The target is the proteasome lid subunit RPN8/RPN11, a JAMM-motif protein from Gammaproteobacteria: MLSIRAGLLEAMLAQARRDHPLETCGIIAAPLGAKTAERLIAMDNASRSPTFFSFDPRQQLRVWRELDERDEECRVIYHSHTASVAYPSADDVRHAGDPNVHYVIVSTVPHSESPVRSFRIIDNKVTEESIHIVR

The starting binder is a nanobody, numbered sequentially along its chain: QLQLVETGGGLVKPGGSLRLSCVVSGFTNSNAINAWVRQAPGKELEWVSSINTDDGDTYYEDSVKGRFTISTDNAKNTLYLQMSSLKPEDTAVYYCARIEGGYGASVYWGQGTQVTVSS

Predicted starting complex, target first:
Amino acid sequence: MLSIRAGLLEAMLAQARRDHPLETCGIIAAPLGAKTAERLIAMDNASRSPTFFSFDPRQQLRVWRELDERDEECRVIYHSHTASVAYPSADDVRHAGDPNVHYVIVSTVPHSESPVRSFRIIDNKVTEESIHIVR
Amino acid sequence: QLQLVETGGGLVKPGGSLRLSCVVSGFTNSNAINAWVRQAPGKELEWVSSINTDDGDTYYEDSVKGRFTISTDNAKNTLYLQMSSLKPEDTAVYYCARIEGGYGASVYWGQGTQVTVSS
């Protein structure tokens, strides 16, 4: 189960729709030891691609240093799919580098029934989890 | 337990040279980006250089191009920064950093080593 602060689902969707047809990406930070992911940080998609995303290492190092300074951790990595459902591709699974992170996929395909879904990816095994909104 | 340990900092006169080393141990993923970053007193963190483990491609901040060289010795699991033609504005704490994994969810930092360029 992924717990996130109210409004963050809407923020991810808005970012993804704004960037369509390019894939959007970012993270959600949580304070160390906290149950709830609280602070969304939009990241540039260094690939500038409709089918792939990557973080710019310069931005990533700066953002992760800020997390350390704030006693936060990266709880969620999210990105969008512009032409498919909100489910990890084979590339997404291959590139999932931290089993402790929650991977959230946002679909910008019109009329998607579940446009935002959360996954754990451990040893290349994908397990979907529920998203719990905390007011 | 991934660990990064920097050495080689110190005091050097303008125009001088230093070689920083970072020993990397405990990594679980061979695909990584190894980087040097620095922070001068009262300033924000500045990326200096990086090297990709998969293709060996190197990247440099404009202000250090032609003066600094990043390299690795895979037999020793060591990242280097050869600094030449040092200037007072290069004075900073230098950190090595490692981004592991494709989406880079794991970022690791050394403790830093002080470089002071002064007459």
């Amino acid at each position: 189960m992924l717990s996130i602060r109210a409004g963050l689902l809407e923020a991810m969707l808005a970012q993804a729709r704004r960037d369509h047809p390019l894939e959007t990406c970012g993270i959600i930070a949580a304070p160390l030891g906290a149950k709830t992911a609280e602070r969304l940080i939009a990241m540039d998609n260094a690939s500038r691609s409709p089918t792939f995303f990557s973080f710019d290492p310069r931005q990533q190092l700066r953002v992760w240093r800020e997390l350390d300074e704030r006693d936060e951790e990266c709880r969620v990595i999210y990105h969008s799919h512009t032409a498919s459902v909100a489910y990890p591709s084979a590339d997404d699974v291959r590139h999932a580098g931290d089993p402790n992170v929650h991977y959230v996929i946002v679909s910008t395909v019109p009329h998607s029934e579940s446009p935002v879904r959360s996954f754990r990816i451990i040893d290349n095994k994908v397990t979907e989890e529920s998203i719990h909104i905390v007011r | 337990q991934l660990q990064l340990v920097e050495t080689g900092g110190g005091l050097v006169k303008p125009g001088g040279s230093l070689r920083l080393s970072c020993v990397v141990s405990g990594f679980t993923n061979s695909n990584a980006i190894n980087a040097w970053v620095r922070q001068a007193p009262g300033k924000e963190l500045e990326w200096v250089s990086s090297i990709n483990t998969d293709d060996g491609d190197t990247y440099y901040e404009d202000s250090v191009k032609g003066r600094f060289t990043i390299s690795t010795d895979n037999a020793k699991n060591t990242l280097y920064l050869q600094m030449s033609s040092l200037k007072p504005e290069d004075t900073a704490v230098y950190y090595c950093a490692r981004i592991e994994g494709g989406y880079g969810a794991s970022v690791y930092w050394g403790q830093g080593t002080q470089v002071t360029v002064s007459s």

The site includes a target helix bearing Pro57, Arg58, Gln60, Leu61, Trp64 and Arg65, the preceding loop from Phe52 to Phe55, and a patch around His95 and Asp98. The nanobody's framework meets the helix through Leu45, Trp47, Glu61, Tyr95 and Trp109, joined by Ile33 of CDR1 and Ile99 and Val107 of CDR3. The middle of CDR3 reaches toward the target's His95. All structures and binding outcomes here come from computation, and none has been measured.

## Design 1: Ile99Tyr + Tyr103Leu

Ile99Tyr + Tyr103Leu is predicted to hurt binding severely compared with the start. The binder's Ile99 originally rests against the target's Pro57, Gln60 and Leu61, while its Tyr103 touches Phe53, Asp92 and His95. The mutant cannot be placed reliably, so crowding by the new ring is only one possible cause.

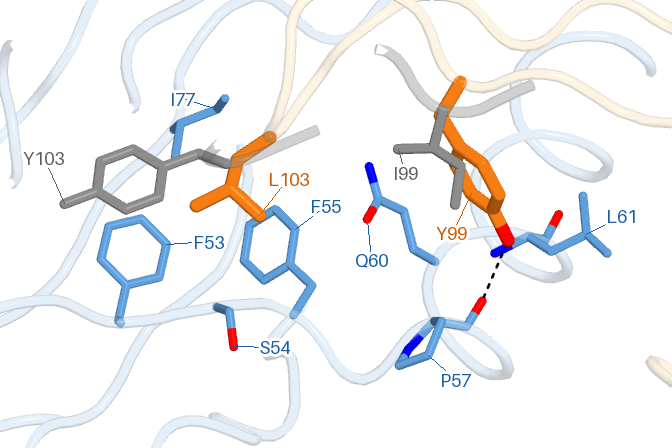
Ile99Tyr + Tyr103Leu, with old side chains in gray, new ones in orange and target residues, including Phe53, Pro57 and Leu61, in blue. Each close-up shows one of several predicted models, with close polar atoms joined by dashes; a bond that most other predictions lack is treated as absent in the text.

## Design 2: Ile99His + Tyr103Thr

Ile99His + Tyr103Thr is flagged for a large predicted affinity loss. No dependable complex emerges. Putting a polar ring at 99 and a short side chain at 103 may remove hydrophobic packing in two places at once.

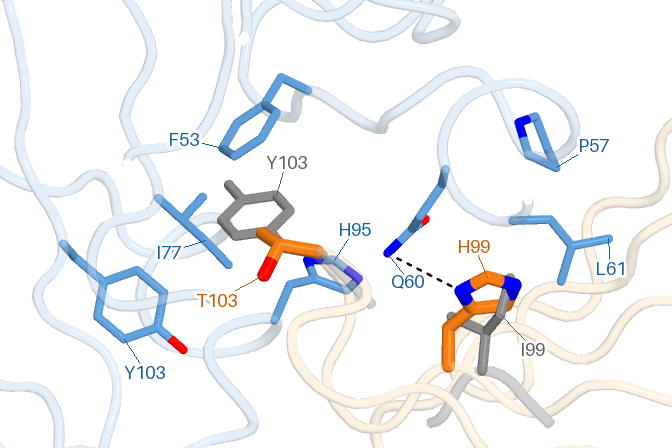
Ile99His + Tyr103Thr beside target Phe53, Pro57, Leu61 and His95.

## Design 3: Ile33Met + Tyr103Pro

In the model, Ile33Met + Tyr103Pro seems to hurt. Methionine touches target Pro57 just as isoleucine does. Proline adds contacts with the target's Ala96 and its own Tyr103, but, having neither a hydroxyl nor a backbone NH, drops the hydrogen bonds to Asp92 and His95. The binder also shifts, and its Gly104 lets go of target Gln60.

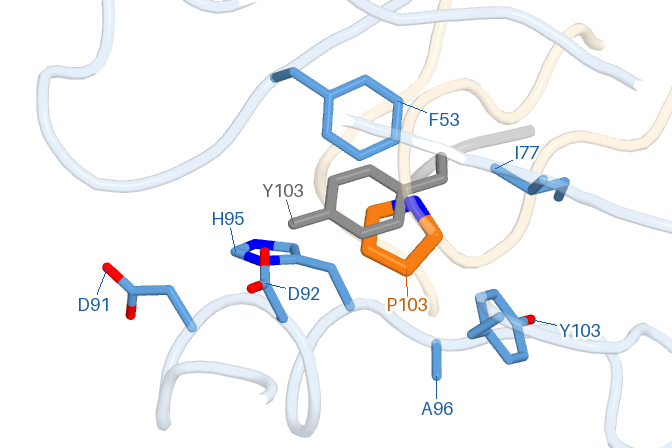
Tyr103Pro among target Phe53, Asp92, His95 and Ala96.

## Design 4: Tyr103Phe + Ala105Gly

Evaluating Tyr103Phe + Ala105Gly gives weaker predicted binding. Without its hydroxyl, the ring leaves its former partners for target Ser54. Gly105 gives up alanine's packing against target Asp98 and takes over Gly104's bond to target Gln60. A new hydrogen bond from binder Ser106 to Asp98 apparently cannot compensate.

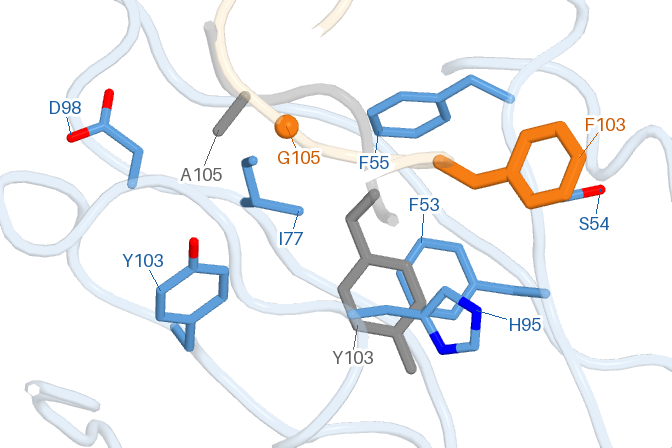
Tyr103Phe + Ala105Gly with target Phe53, Ser54, His95 and Asp98.

## Design 5: Gly104Ser

The prediction flags Gly104Ser for an affinity loss. The backbone bond to target Gln60 survives, and binder Ala105 gains packing against target Trp64 and Cys74, so the contacts do not explain the decline.

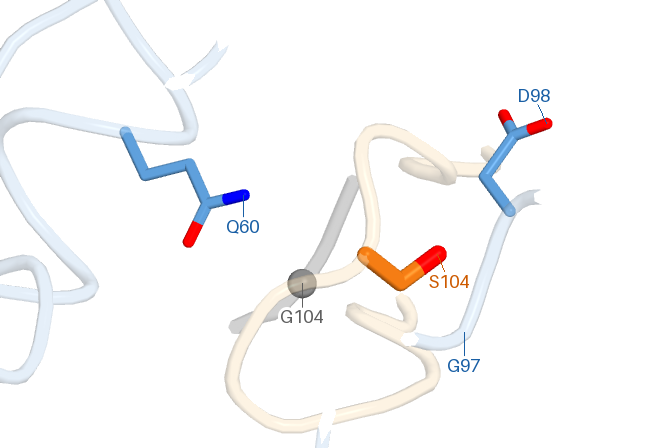
Gly104Ser near target Gln60, Gly97 and Asp98.

## Design 6: Tyr103Asn + Ala105Trp

Tyr103Asn + Ala105Trp appears to hurt modelled binding badly. Binder Ala105 starts out against target Asp98, where tryptophan may not fit, and asparagine lacks tyrosine's broad packing surface. With no trustworthy structure, both explanations remain guesses.

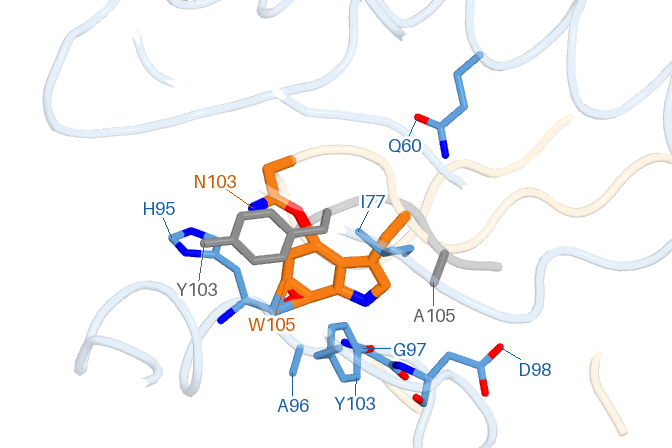
Tyr103Asn + Ala105Trp with target Gln60, Ile77, His95 and Asp98.

## Design 7: Ala97Arg + Tyr103Asn

Binding is computed for Ala97Arg + Tyr103Asn and comes out far weaker. Binder Ala97 only grazes target Leu61, and a long, charged arginine may be hard to accommodate there. The complex is again uncertain, and the asparagine shared with design 6 could also be responsible.

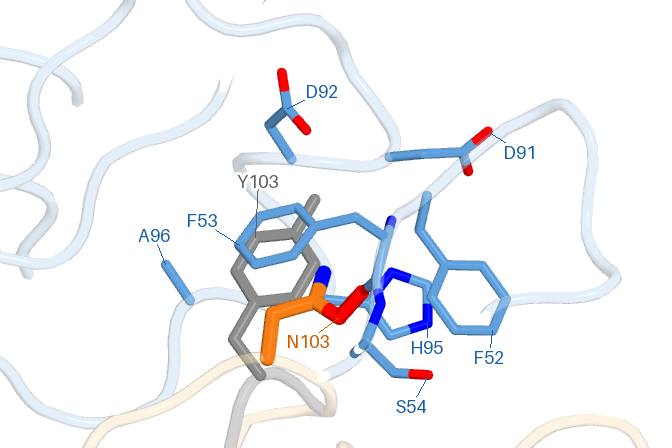
Tyr103Asn beside target Phe53, Asp92 and His95.

## Design 8: Ile33Leu + Gly102Tyr

Ile33Leu + Gly102Tyr draws a flag for a steep drop in predicted affinity. Beforehand, Ile33 touches target Pro57 and Gly102 bonds backbone to backbone with target His95. Tyrosine might disturb that arrangement, but the model offers no reliable placement to check.

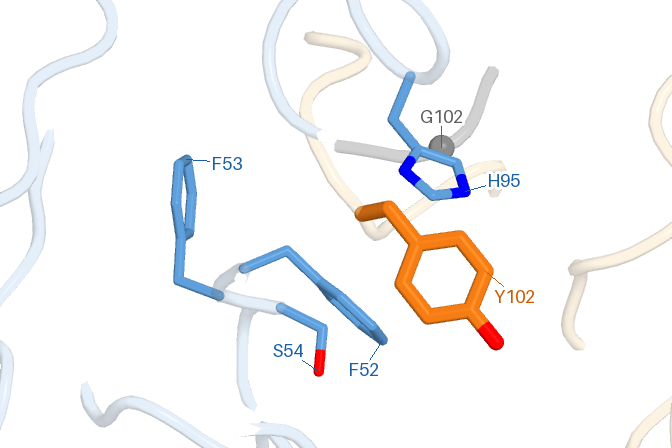
Gly102Tyr near target Phe52, Phe53, Ser54 and His95.

## Design 9: Asp57Ser + Tyr103Arg

Asp57Ser + Tyr103Arg seems to weaken predicted binding. Binder position 57 has no lasting target contact in either form. Arg103 packs against the target's Phe52, Phe53 and His95, bonds to the Phe53 backbone and forms a salt bridge with Asp92. However, the backbone bond to His95 disappears, as does binder Ile99's contact with target Gln60, and these losses may outweigh the charge pairing.

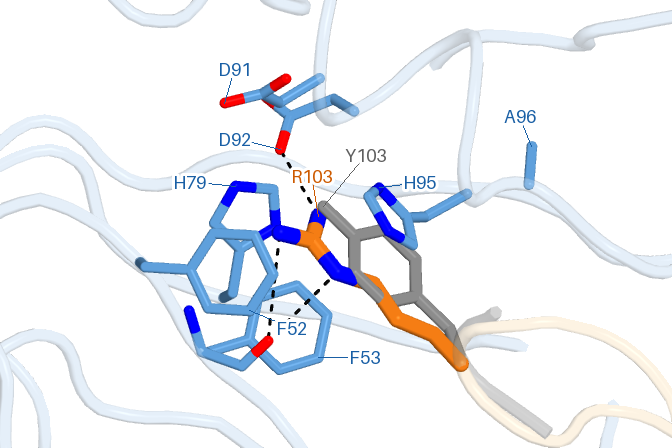
Tyr103Arg among target Phe52, Phe53, Asp92 and His95.

## Design 10: Tyr103Gln + Gly104Ser

On evaluation, Tyr103Gln + Gly104Ser helps predicted binding, and it replaces the start as the best design so far. Glutamine gives up target Asp92 but stays against Phe53 and His95, and its amide bonds to the Phe53 backbone. Ser104 keeps the backbone bond to target Gln60 and adds a hydrogen bond to Asp98. Elsewhere, binder Trp47 gains target Pro57 and Leu61, and binder Tyr59 bonds to target Arg58.

Serine alone was unfavorable in design 5, so glutamine makes the difference when serine is present. Glutamine alone is untested.

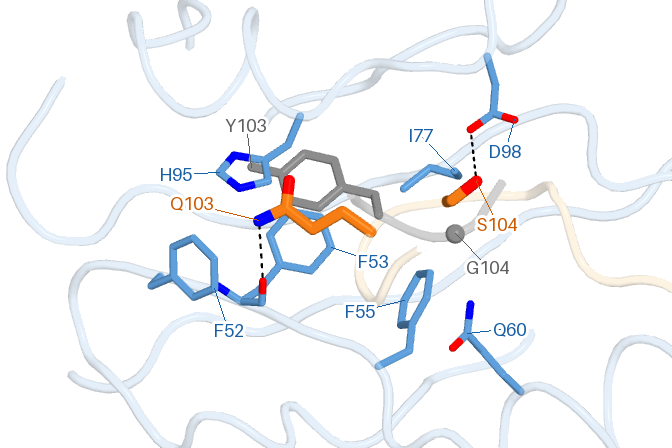
Tyr103Gln + Gly104Ser with target Phe53, Gln60, His95 and Asp98.

## Design 11: Tyr59Lys + Gly101Ala

Added to design 10, Tyr59Lys + Gly101Ala registers as roughly neutral for predicted affinity and is not kept. Lys59 loses tyrosine's contacts with target Arg58, Ala101 loses glycine's backbone bond to target Gln60, and binder Trp47 loses its new packing. These contacts therefore look dispensable.

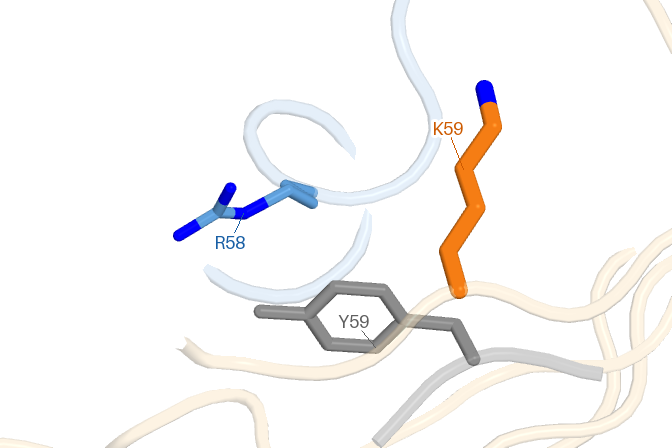
Tyr59Lys beside target Arg58.

## Design 12: Gly102Leu + Ser104Asn

Gly102Leu + Ser104Asn seems to help in the model, overtaking design 10 as the best design so far. In design 10, the backbone at binder position 102 already pairs with target Phe55 instead of His95, and leucine preserves this. Asn104 holds target Gln60 but loses the bond to Asp98, and the extra contacts of binder Trp47 and Tyr59 vanish. The contacts leave this gain unexplained.

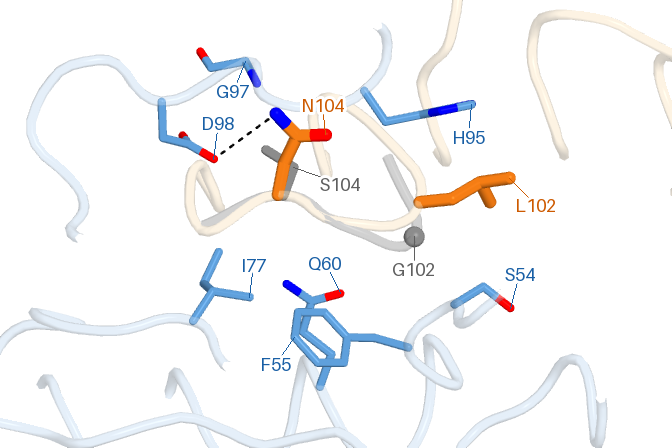
Gly102Leu + Ser104Asn near target Phe55, Gln60 and Asp98.

## Design 13: Gln103Arg + Asn104Gly

Evaluated against design 12, Gln103Arg + Asn104Gly hurts predicted binding. Arginine reproduces glutamine's contacts and adds a salt bridge to target Asp92, while glycine retains the bond to target Gln60. Binder Ala105 and Ser106, though, lose their hydrogen bonds to target Asp98. As in design 9, the salt bridge comes with losses nearby that may matter more.

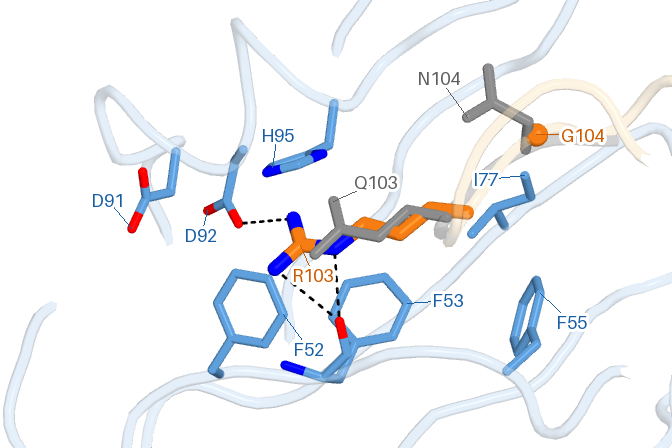
Gln103Arg + Asn104Gly among target Phe52, Phe53, Asp92 and His95.

## Design 14: Gln103Met + Ala105Asn

Gln103Met + Ala105Asn is flagged for a large loss of computed affinity relative to design 12. Methionine still touches target Phe53 and His95 but cannot donate glutamine's hydrogen bond. Asn105 meets target Ile77, abandoning alanine's packing against Cys74 and backbone bonds to Trp64 and Asp98. Binder Leu102 and Ser106 also lose hydrogen bonds, suggesting that the whole segment is unseated.

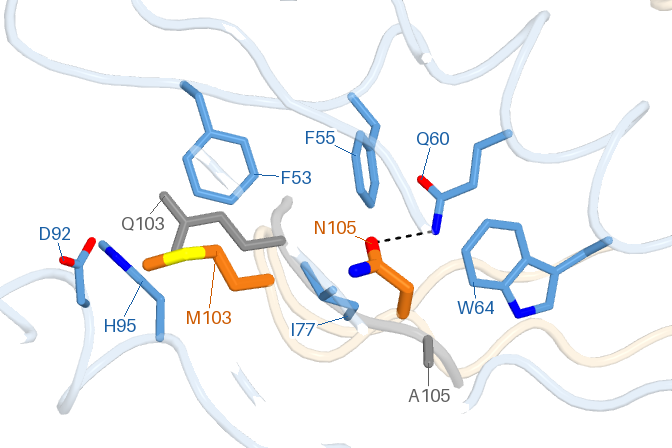
Gln103Met + Ala105Asn with target Phe53, Trp64, Ile77 and His95.

## Design 15: Asn104Ser

Asn104Ser appears to improve predicted binding over design 12 and is kept. Serine maintains the backbone bond to target Gln60 and restores the hydrogen bond to Asp98, plausibly because its short hydroxyl side chain suits the distance to the carboxylate. The result differs from design 10 only by Gly102Leu, so the leucine also earns credit.

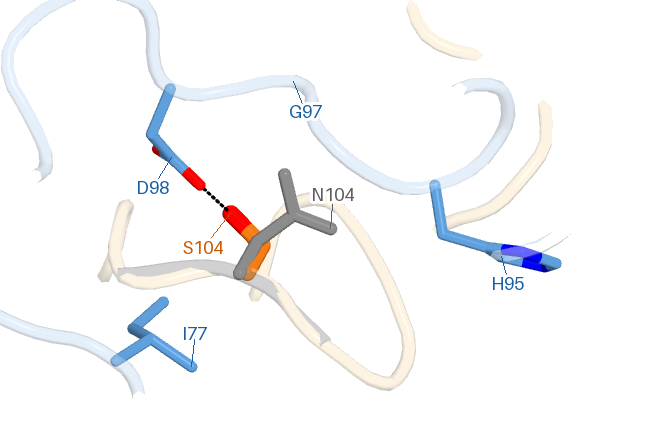
Asn104Ser near target Ile77, His95, Gly97 and Asp98.

## What the predictions favor

Design 15 is the best overall, carrying Gly102Leu + Tyr103Gln + Gly104Ser, with a confidently modelled interface and far better predicted binding than the start: QLQLVETGGGLVKPGGSLRLSCVVSGFTNSNAINAWVRQAPGKELEWVSSINTDDGDTYYEDSVKGRFTISTDNAKNTLYLQMSSLKPEDTAVYYCARIEGLQSASVYWGQGTQVTVSS

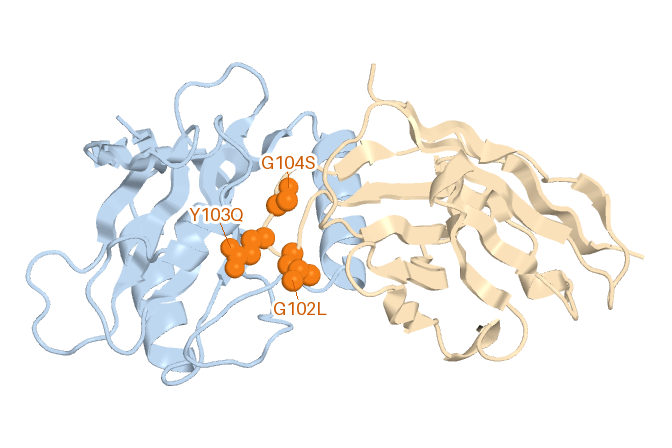
The final complex, with the target in pale blue, the binder in pale orange and side chains that differ from the start as orange spheres.

Along the target helix, the favored design keeps a hydrophobic face: binder Ile33 and Ile99 at Pro57, Trp47 at Arg58, Val107 at Trp64, and Leu45 and Trp109 at Arg65. Rings at binder position 99, arginine at 97 and tyrosine at 102 appear only in much poorer designs, though always beside a second mutation.

In CDR3, the predictions favor leucine at 102, lying against target Phe52 while its backbone pairs with Phe55. At 103 they favor glutamine, a neutral side chain that both packs and bonds to the target's Phe53 backbone. With that glutamine present, serine suits 104, joining Ser106 in bonding to target Asp98, and a small alanine at 105 fits against target Cys74. They argue against enlarging 105, and against buying a salt bridge to target Asp92 at the cost of the loop's hydrogen bonds.